# A Nanobody at the Tryptophan Patch of Ribonuclease D

Let's begin with a tryptophan. It sits on a helix of our target, Ribonuclease D from Hyphomicrobiales, and offers a broad aromatic surface for a binder to gather around. Our binder is a nanobody. All the structures and binding effects here are computed predictions; nothing has been measured.

Here is the target, which may be one domain of the protein: MRRGVDRDPATLPKLDKPRGNGNTGATVELLKVLLRMTSEKHAVASKVIATVDDLEQIAADDEADVAAMHGWRRELFGESALALKHGKLALAIEKGRVIGTERK

And here is the starting nanobody: QVQLQESGGGLVQPGGSLRLSCAASGSSRTINVMGWYRQAPGKQREPVAISHIGGFTIYAEPVKGRFTISRDNAQNKVYLQMNSLKPEDTAVYYCWLEYENPRSQSWGQGTQVTVSS

A model of the two together, with the target as the first chain:
Amino acid sequence: MRRGVDRDPATLPKLDKPRGNGNTGATVELLKVLLRMTSEKHAVASKVIATVDDLEQIAADDEADVAAMHGWRRELFGESALALKHGKLALAIEKGRVIGTERK
Amino acid sequence: QVQLQESGGGLVQPGGSLRLSCAASGSSRTINVMGWYRQAPGKQREPVAISHIGGFTIYAEPVKGRFTISRDNAQNKVYLQMNSLKPEDTAVYYCWLEYENPRSQSWGQGTQVTVSS
Repeated sequence: MRRGVDRDPATLPKLDKPRGNGNTGATVELLKVLLRMTSEKHAVASKVIATVDDLEQIAADDEADVAAMHGWRRELFGESALALKHGKLALAIEKGRVIGTERK
Repeated sequence: QVQLQESGGGLVQPGGSLRLSCAASGSSRTINVMGWYRQAPGKQREPVAISHIGGFTIYAEPVKGRFTISRDNAQNKVYLQMNSLKPEDTAVYYCWLEYENPRSQSWGQGTQVTVSS
């Protein structure tokens, strides 16, 4: 349950997140696109796979200990998330659809 | 306190079939995900197949087309039909389930599957 309310001023669980981490914001946006693609491909609600907080942690740390990086969620999304993060997977538009393609 | 009981493991020749069964007892909560993981000697436990209560299923690549997961939501049972078995399928197979809100999981004790001629 423990998602905080939208207006909760309490500290977020990201207090240990590195500051000034270069392309983390842009990386998170790409991860959001990948998550949506995964959600649509498998007919699984995005939040069942990963939360935005999960994506932020993944962007900052390859070893993030979040649900998206374990078990079946890792098979479905987390491995691809790391591949995207490290340039082994690219996202592109082909015939009006966003696709993933391996990079060499 | 949910308890998971696997059955159906055993010794089988390559090309053979086995059907694993798992019953979840003691749960008053809706079980959102049920499925199977496996662990071969010296390897990490890995997902094999999962079935979400919403109807989607997911299979690990090495088992696609050979294994079929099914579940009986009324009885909280999950099954794994394993066809065209190969020596590399040899592992302890664990029944697994996951609740949501809050997310938590439970594991069975495992049942051995051995594929050898």

Numbering runs sequentially along each chain, with no antibody scheme, and our tryptophan is the target's W72. In the starting model, the binder surrounds it with P47 from the framework, I50, F56 and I58 from CDR2, and W96 from CDR3, while framework Y37 hydrogen-bonds to its backbone. Next door, the target's R73 pairs with the binder's E98.

Each variant is made from the best design so far, which we'll call the baseline, and is judged against it.

## The loops beside the contact surface

We start with G54D, in the binder's CDR2, and this variant is predicted to engage the target more strongly than the baseline does. Neither the glycine nor the aspartate keeps up a contact with the target, so direct contacts don't explain the gain. Replacing glycine generally restricts a backbone, and it might steady this loop, but that is a guess. G54D goes into the baseline.

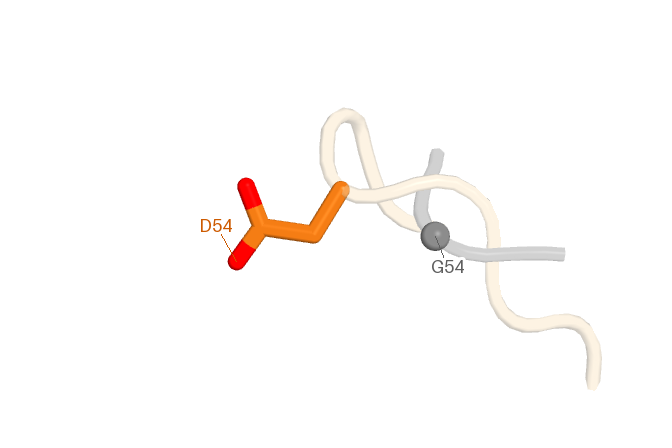
The binder's G54D edit has no target residue near enough to draw; in close-ups, old side chains are gray, new ones orange and target residues blue. Only one of the repeated predictions is pictured each time, with dashes for its possible hydrogen bonds; only those that persist from model to model count as bonds in the text.

Under N32D, in CDR1, predicted binding is worse. Again, neither side chain has a lasting contact with the target, yet this time the binder shifts its pose. Aspartate is nearly the shape of asparagine, so perhaps the new charge or the lost hydrogen-bond donor disturbs the loop. We keep N32.

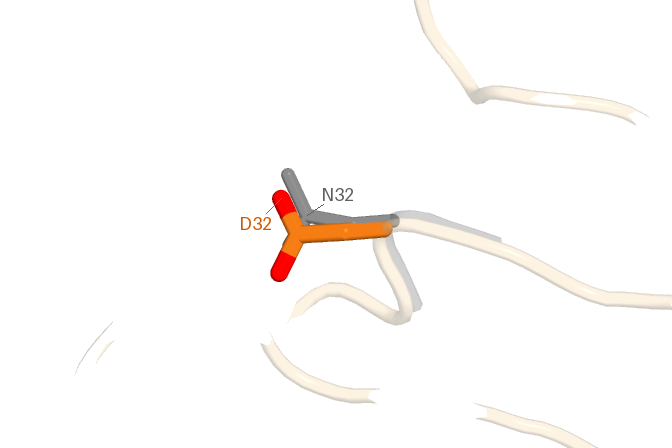
The binder's N32D edit, with no target residue close enough to be drawn.

## The salt bridge next to the tryptophan

The E98W variant, edited in CDR3, is expected to bind far less avidly than the baseline. The binder's glutamate forms a salt bridge with the target's R73; with tryptophan there, the complex can't be modelled with confidence. A reasonable inference is that R73 needs its negative partner, although the bulk of the new ring could also be to blame. E98 stays.

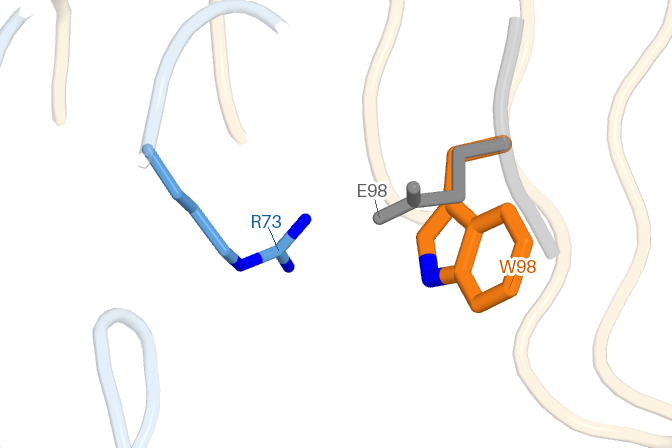
E98W beside the target's R73, with the variant laid onto the earlier design's pose.

## CDR2 and the hydrophobic patch

Now take I50V, in CDR2. In the prediction, this variant engages the target far less strongly than the baseline does. Isoleucine rests against the target's W72, while the valine variant has no reliable placement for us to inspect. Valine is shorter by just one carbon, which suggests that this particular baseline depends on a close fit against the ring. We keep I50.

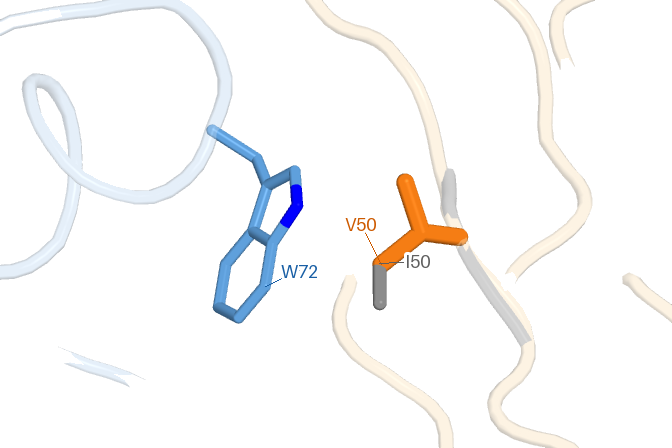
I50V and the target's W72, with the variant superimposed on the earlier design's pose.

Under F56V, also in CDR2, computed binding is far worse. In the current baseline, the binder's phenylalanine lies across the target's V44 and V48. With valine, no convincing pose emerges. Both side chains are hydrophobic, so what's missing is presumably the reach and flat surface of the ring. The edit is dropped.

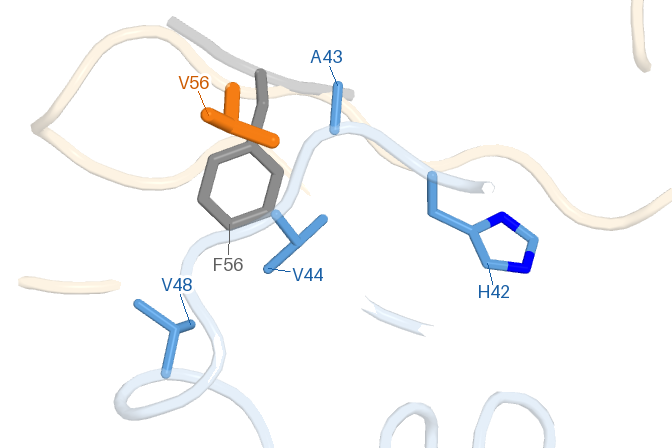
F56V with the target's H42, A43, V44 and V48.

The variant combining I50A and F56Y is expected to bind far less avidly than the baseline. It alters both the binder's I50 contact with the target's W72 and its F56 contacts with the target's V44 and V48, and the resulting arrangement is uncertain. Alanine removes hydrophobic surface and tyrosine adds a polar hydroxyl, but this variant can't tell us how to divide the blame. Neither edit is kept.

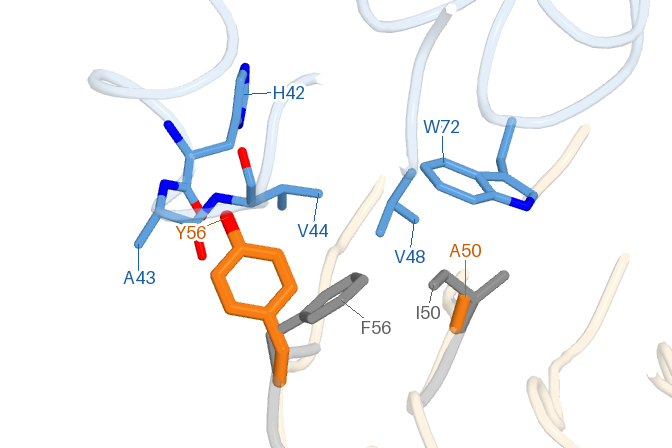
I50A and F56Y laid onto the earlier design's pose, with the target's H42, A43, V44, V48 and W72.

The H52L variant, still in CDR2, is predicted to engage the target far less strongly than the baseline does. The histidine only grazes the target's V48, yet with leucine the model can no longer place the binder reliably. So faint a contact hardly explains that. Perhaps histidine's flat, polar ring helps shape the loop. H52 remains.

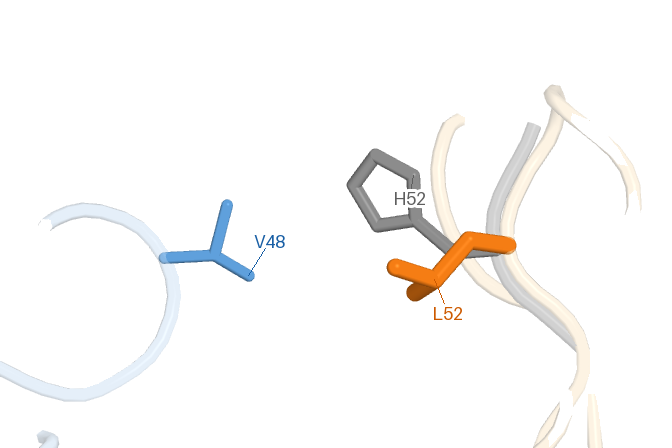
H52L near the target's V48, with the variant laid onto the earlier design's pose.

Under H52I, predicted binding is worse. Where histidine brushes the target's V48, isoleucine presses against its W72 and L76, but it does so with the binder in a different pose. Together with leucine, this suggests that an aliphatic side chain here undermines the baseline arrangement. Notice that a residue can gain attractive contacts while the design as a whole loses ground. We keep the histidine.

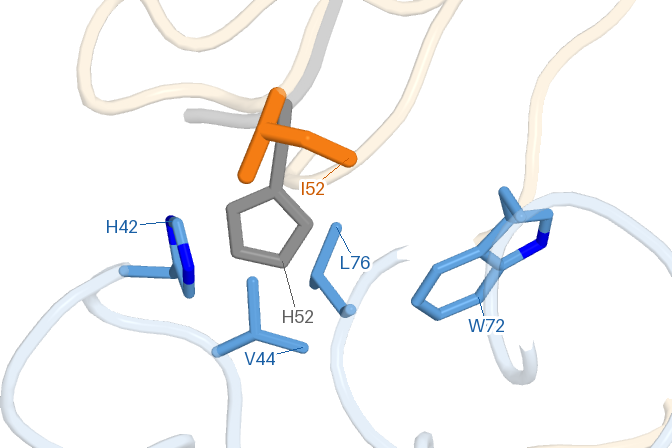
H52I with the target's H42, V44, W72 and L76, the old binder laid onto the new pose.

## CDR3 and the target loop around D65

The S104D variant, edited in CDR3, is predicted to bind more avidly than the baseline. Neither serine nor aspartate holds on to the target, so look at the neighbours. The binder's P102 now settles against the target's A67 and R73. The binder's R103 leaves A67, escapes the nearby positive charge of R73, and hydrogen-bonds to the backbone of the target's D65. The aspartate seems to act indirectly, favoring a loop arrangement that trades repulsion for attraction. S104D joins G54D in the baseline.

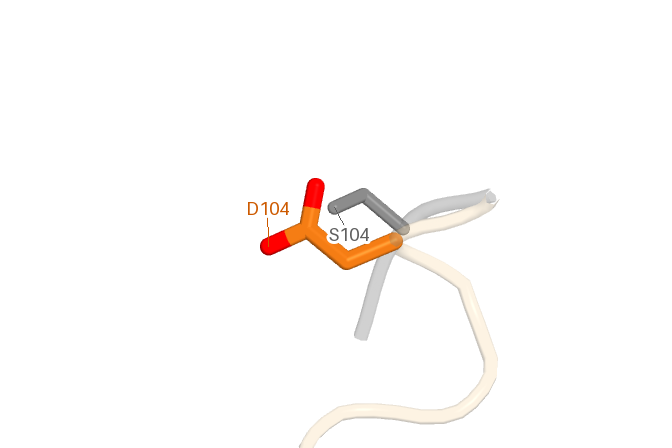
The binder's S104D edit, with no target residue within drawing distance.

Next come V33G in CDR1 and R103K in CDR3, together, and the variant is predicted to engage the target more strongly than the baseline does. The binder's V33 only skims the target's W72, and glycine gives up that touch. Lysine preserves the arginine's salt bridge and backbone hydrogen bond with the target's D65, and adds packing against A67.

Elsewhere, the binder's F56 gains contact with the target's W72 as the binder's I58 loses it, and the binder's E46 is no longer close to the similarly charged E75 of the target. Any of these changes could help, and we can't credit either edit alone. Both go forward.

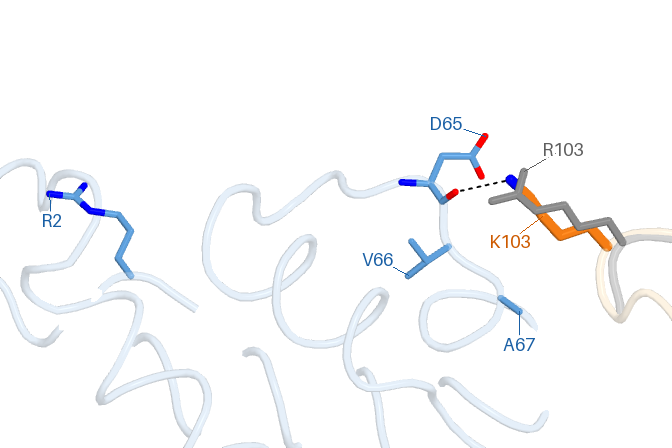
R103K with the target's R2, D65, V66 and A67.

## The CDR2 face over V44, V48 and W72

Under D54K, predicted binding is essentially unaffected. In this baseline the aspartate just reaches the target's V48, whereas lysine lies against it, probably using the hydrocarbon part of its side chain. Reversing the charge makes so little difference that the earlier gain from G54D is unlikely to rest on negative charge alone. With no advantage to lysine, D54 stays.

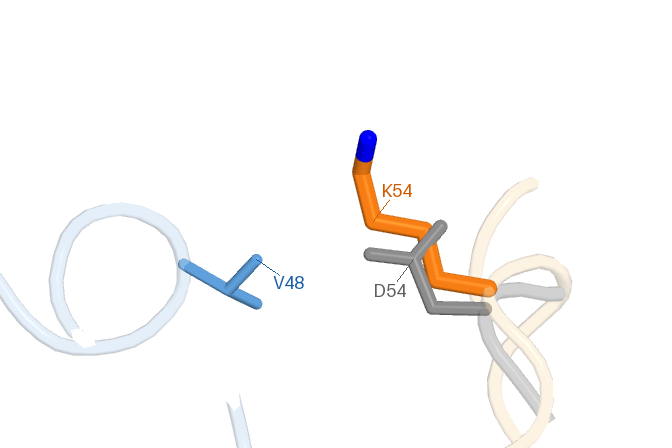
D54K beside the target's V48.

The F56Y variant, this time with no accompanying edit, is expected to bind less avidly than the baseline. Phenylalanine now spans the target's V44, V48 and W72. Tyrosine keeps the valines and picks up the target's A43 and A45, but lets go of W72, while the binder's I58 gains contact with V44 and W72. One reading is that accommodating the hydroxyl draws the ring away from the tryptophan, and the added contacts don't make up for it. We keep F56.

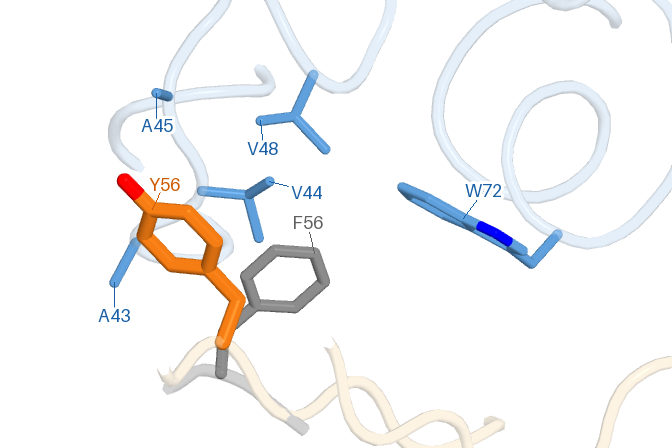
F56Y with the target's A43, V44, A45, V48 and W72.

The I50K variant is modelled as engaging the target far less strongly than the baseline does. We go from an isoleucine nestled against the target's W72 to a complex with no trustworthy pose. Lysine can interact well with aromatic rings, but here it would probably have to bury its charge among hydrophobic neighbours. The edit is discarded.

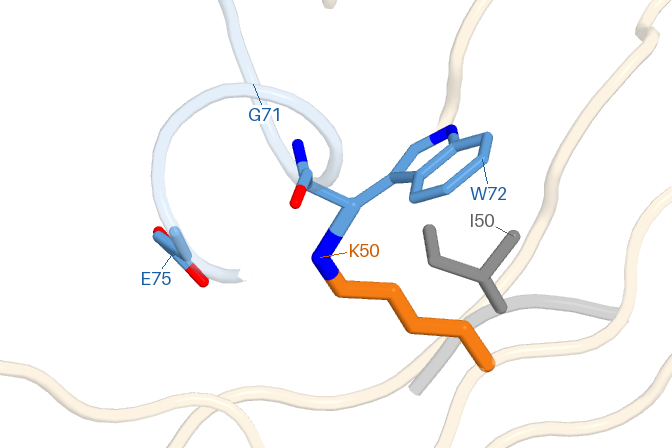
I50K with the target's G71, W72 and E75.

Under I50F, computed binding is far worse. Phenylalanine still meets the target's W72, as isoleucine does, but the binder's Y37 loses its hydrogen bond to the W72 backbone. The larger ring plausibly wedges the surfaces apart, preserving its own contact at a neighbour's expense. I50 stays.

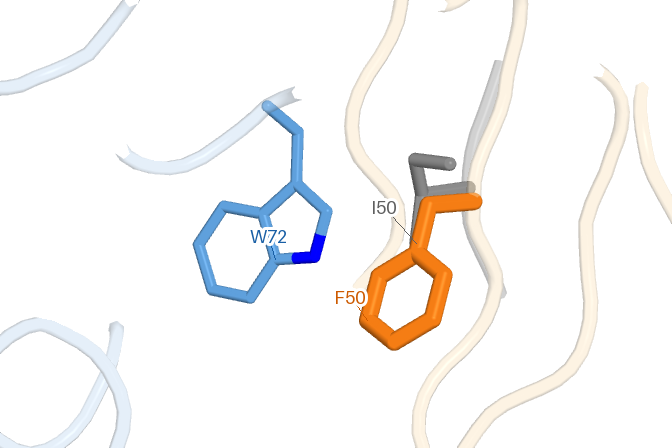
I50F against the target's W72.

The I50V variant, made now on the updated design, is expected to bind about as well as the baseline. Valine and isoleucine both sit against the target's W72. Remember that this same edit carries a large predicted cost before S104D, V33G and R103K arrive. Perhaps those edits together support the interface enough to tolerate a smaller side chain. An edit's effect, then, depends on the design that receives it. Valine brings no gain, so we retain isoleucine.

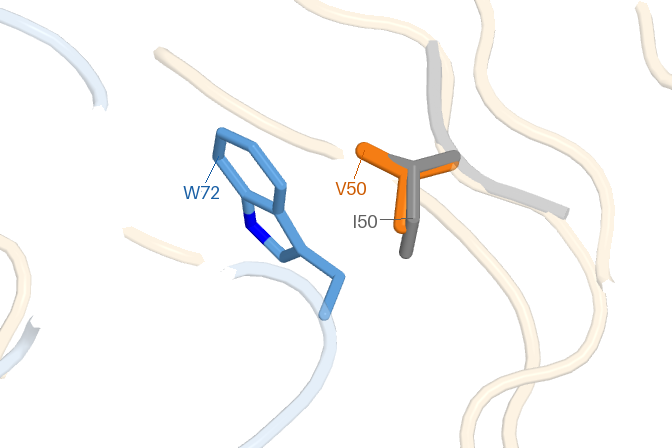
I50V against the target's W72.

The F56L variant is predicted to engage the target less strongly than the baseline does. Where phenylalanine covers the target's V44, V48 and W72, leucine reaches only V44. The binder's H52 and I58 move into contact with W72, but its E46 again comes near the target's negative E75. Taken with valine and tyrosine, this suggests that the patch prefers a broad aromatic ring with no polar tip. F56 stays.

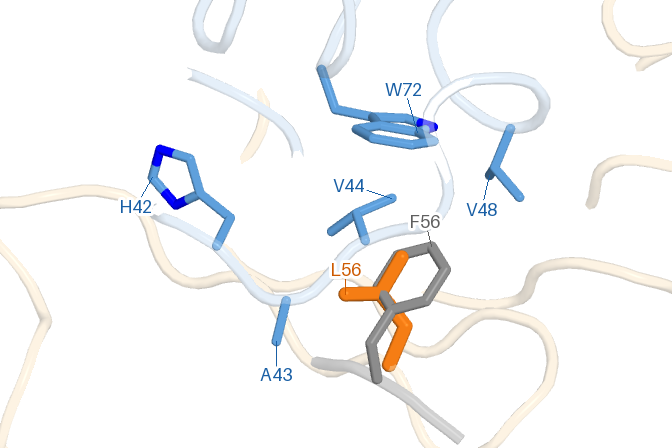
F56L with the target's H42, A43, V44, V48 and W72.

## The interface as a whole

The best design carries V33G, G54D, R103K and S104D, and its predicted binding is far better than that of the starting nanobody, with a confidently modelled interface.

Here is its sequence: QVQLQESGGGLVQPGGSLRLSCAASGSSRTINGMGWYRQAPGKQREPVAISHIDGFTIYAEPVKGRFTISRDNAQNKVYLQMNSLKPEDTAVYYCWLEYENPKDQSWGQGTQVTVSS

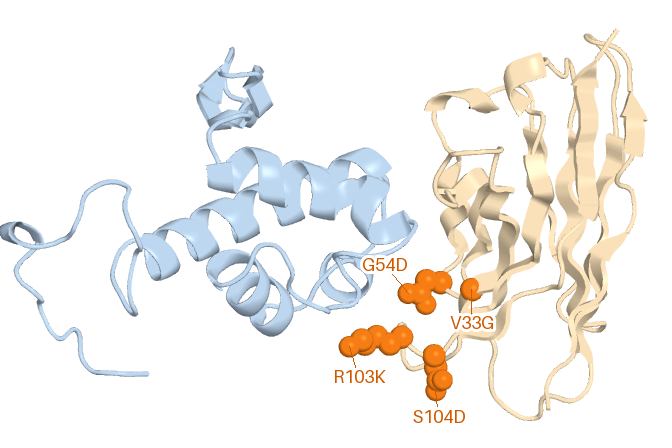
The whole final complex, with the target pale blue, the binder pale orange and the side chains that differ from the start as orange spheres.

So what does this target want? The predictions favor a hydrophobic cradle for its W72, built from the binder's P47, I50, F56 and W96. Binder position 50 suits a medium-sized, branched hydrophobic side chain: isoleucine, or valine in the improved design only. Position 56 suits phenylalanine, which also covers the target's V44 and V48. The binder's Y37 hydrogen-bonds to the W72 backbone and its I58 rests on the target's L76, though these, like P47 and W96, are untested by edits.

Around that core, the predictions favor complementary charges: the binder's E98 facing the target's R73, and a positive side chain at binder position 103 facing the target's D65, with the binder's P102 and K103 against the target's A67. They also favor aspartate at binder position 104 and histidine at 52, despite little direct contact, while position 54 accepts either aspartate or lysine.

On the binder, they advise against lysine or phenylalanine at 50, aliphatic replacements at 52, a smaller or hydroxyl-bearing side chain at 56, aspartate at 32, and trading the acid at 98 for a bulky ring. In short, they favor preserving the fit around the tryptophan and seeking gains in the surrounding loops.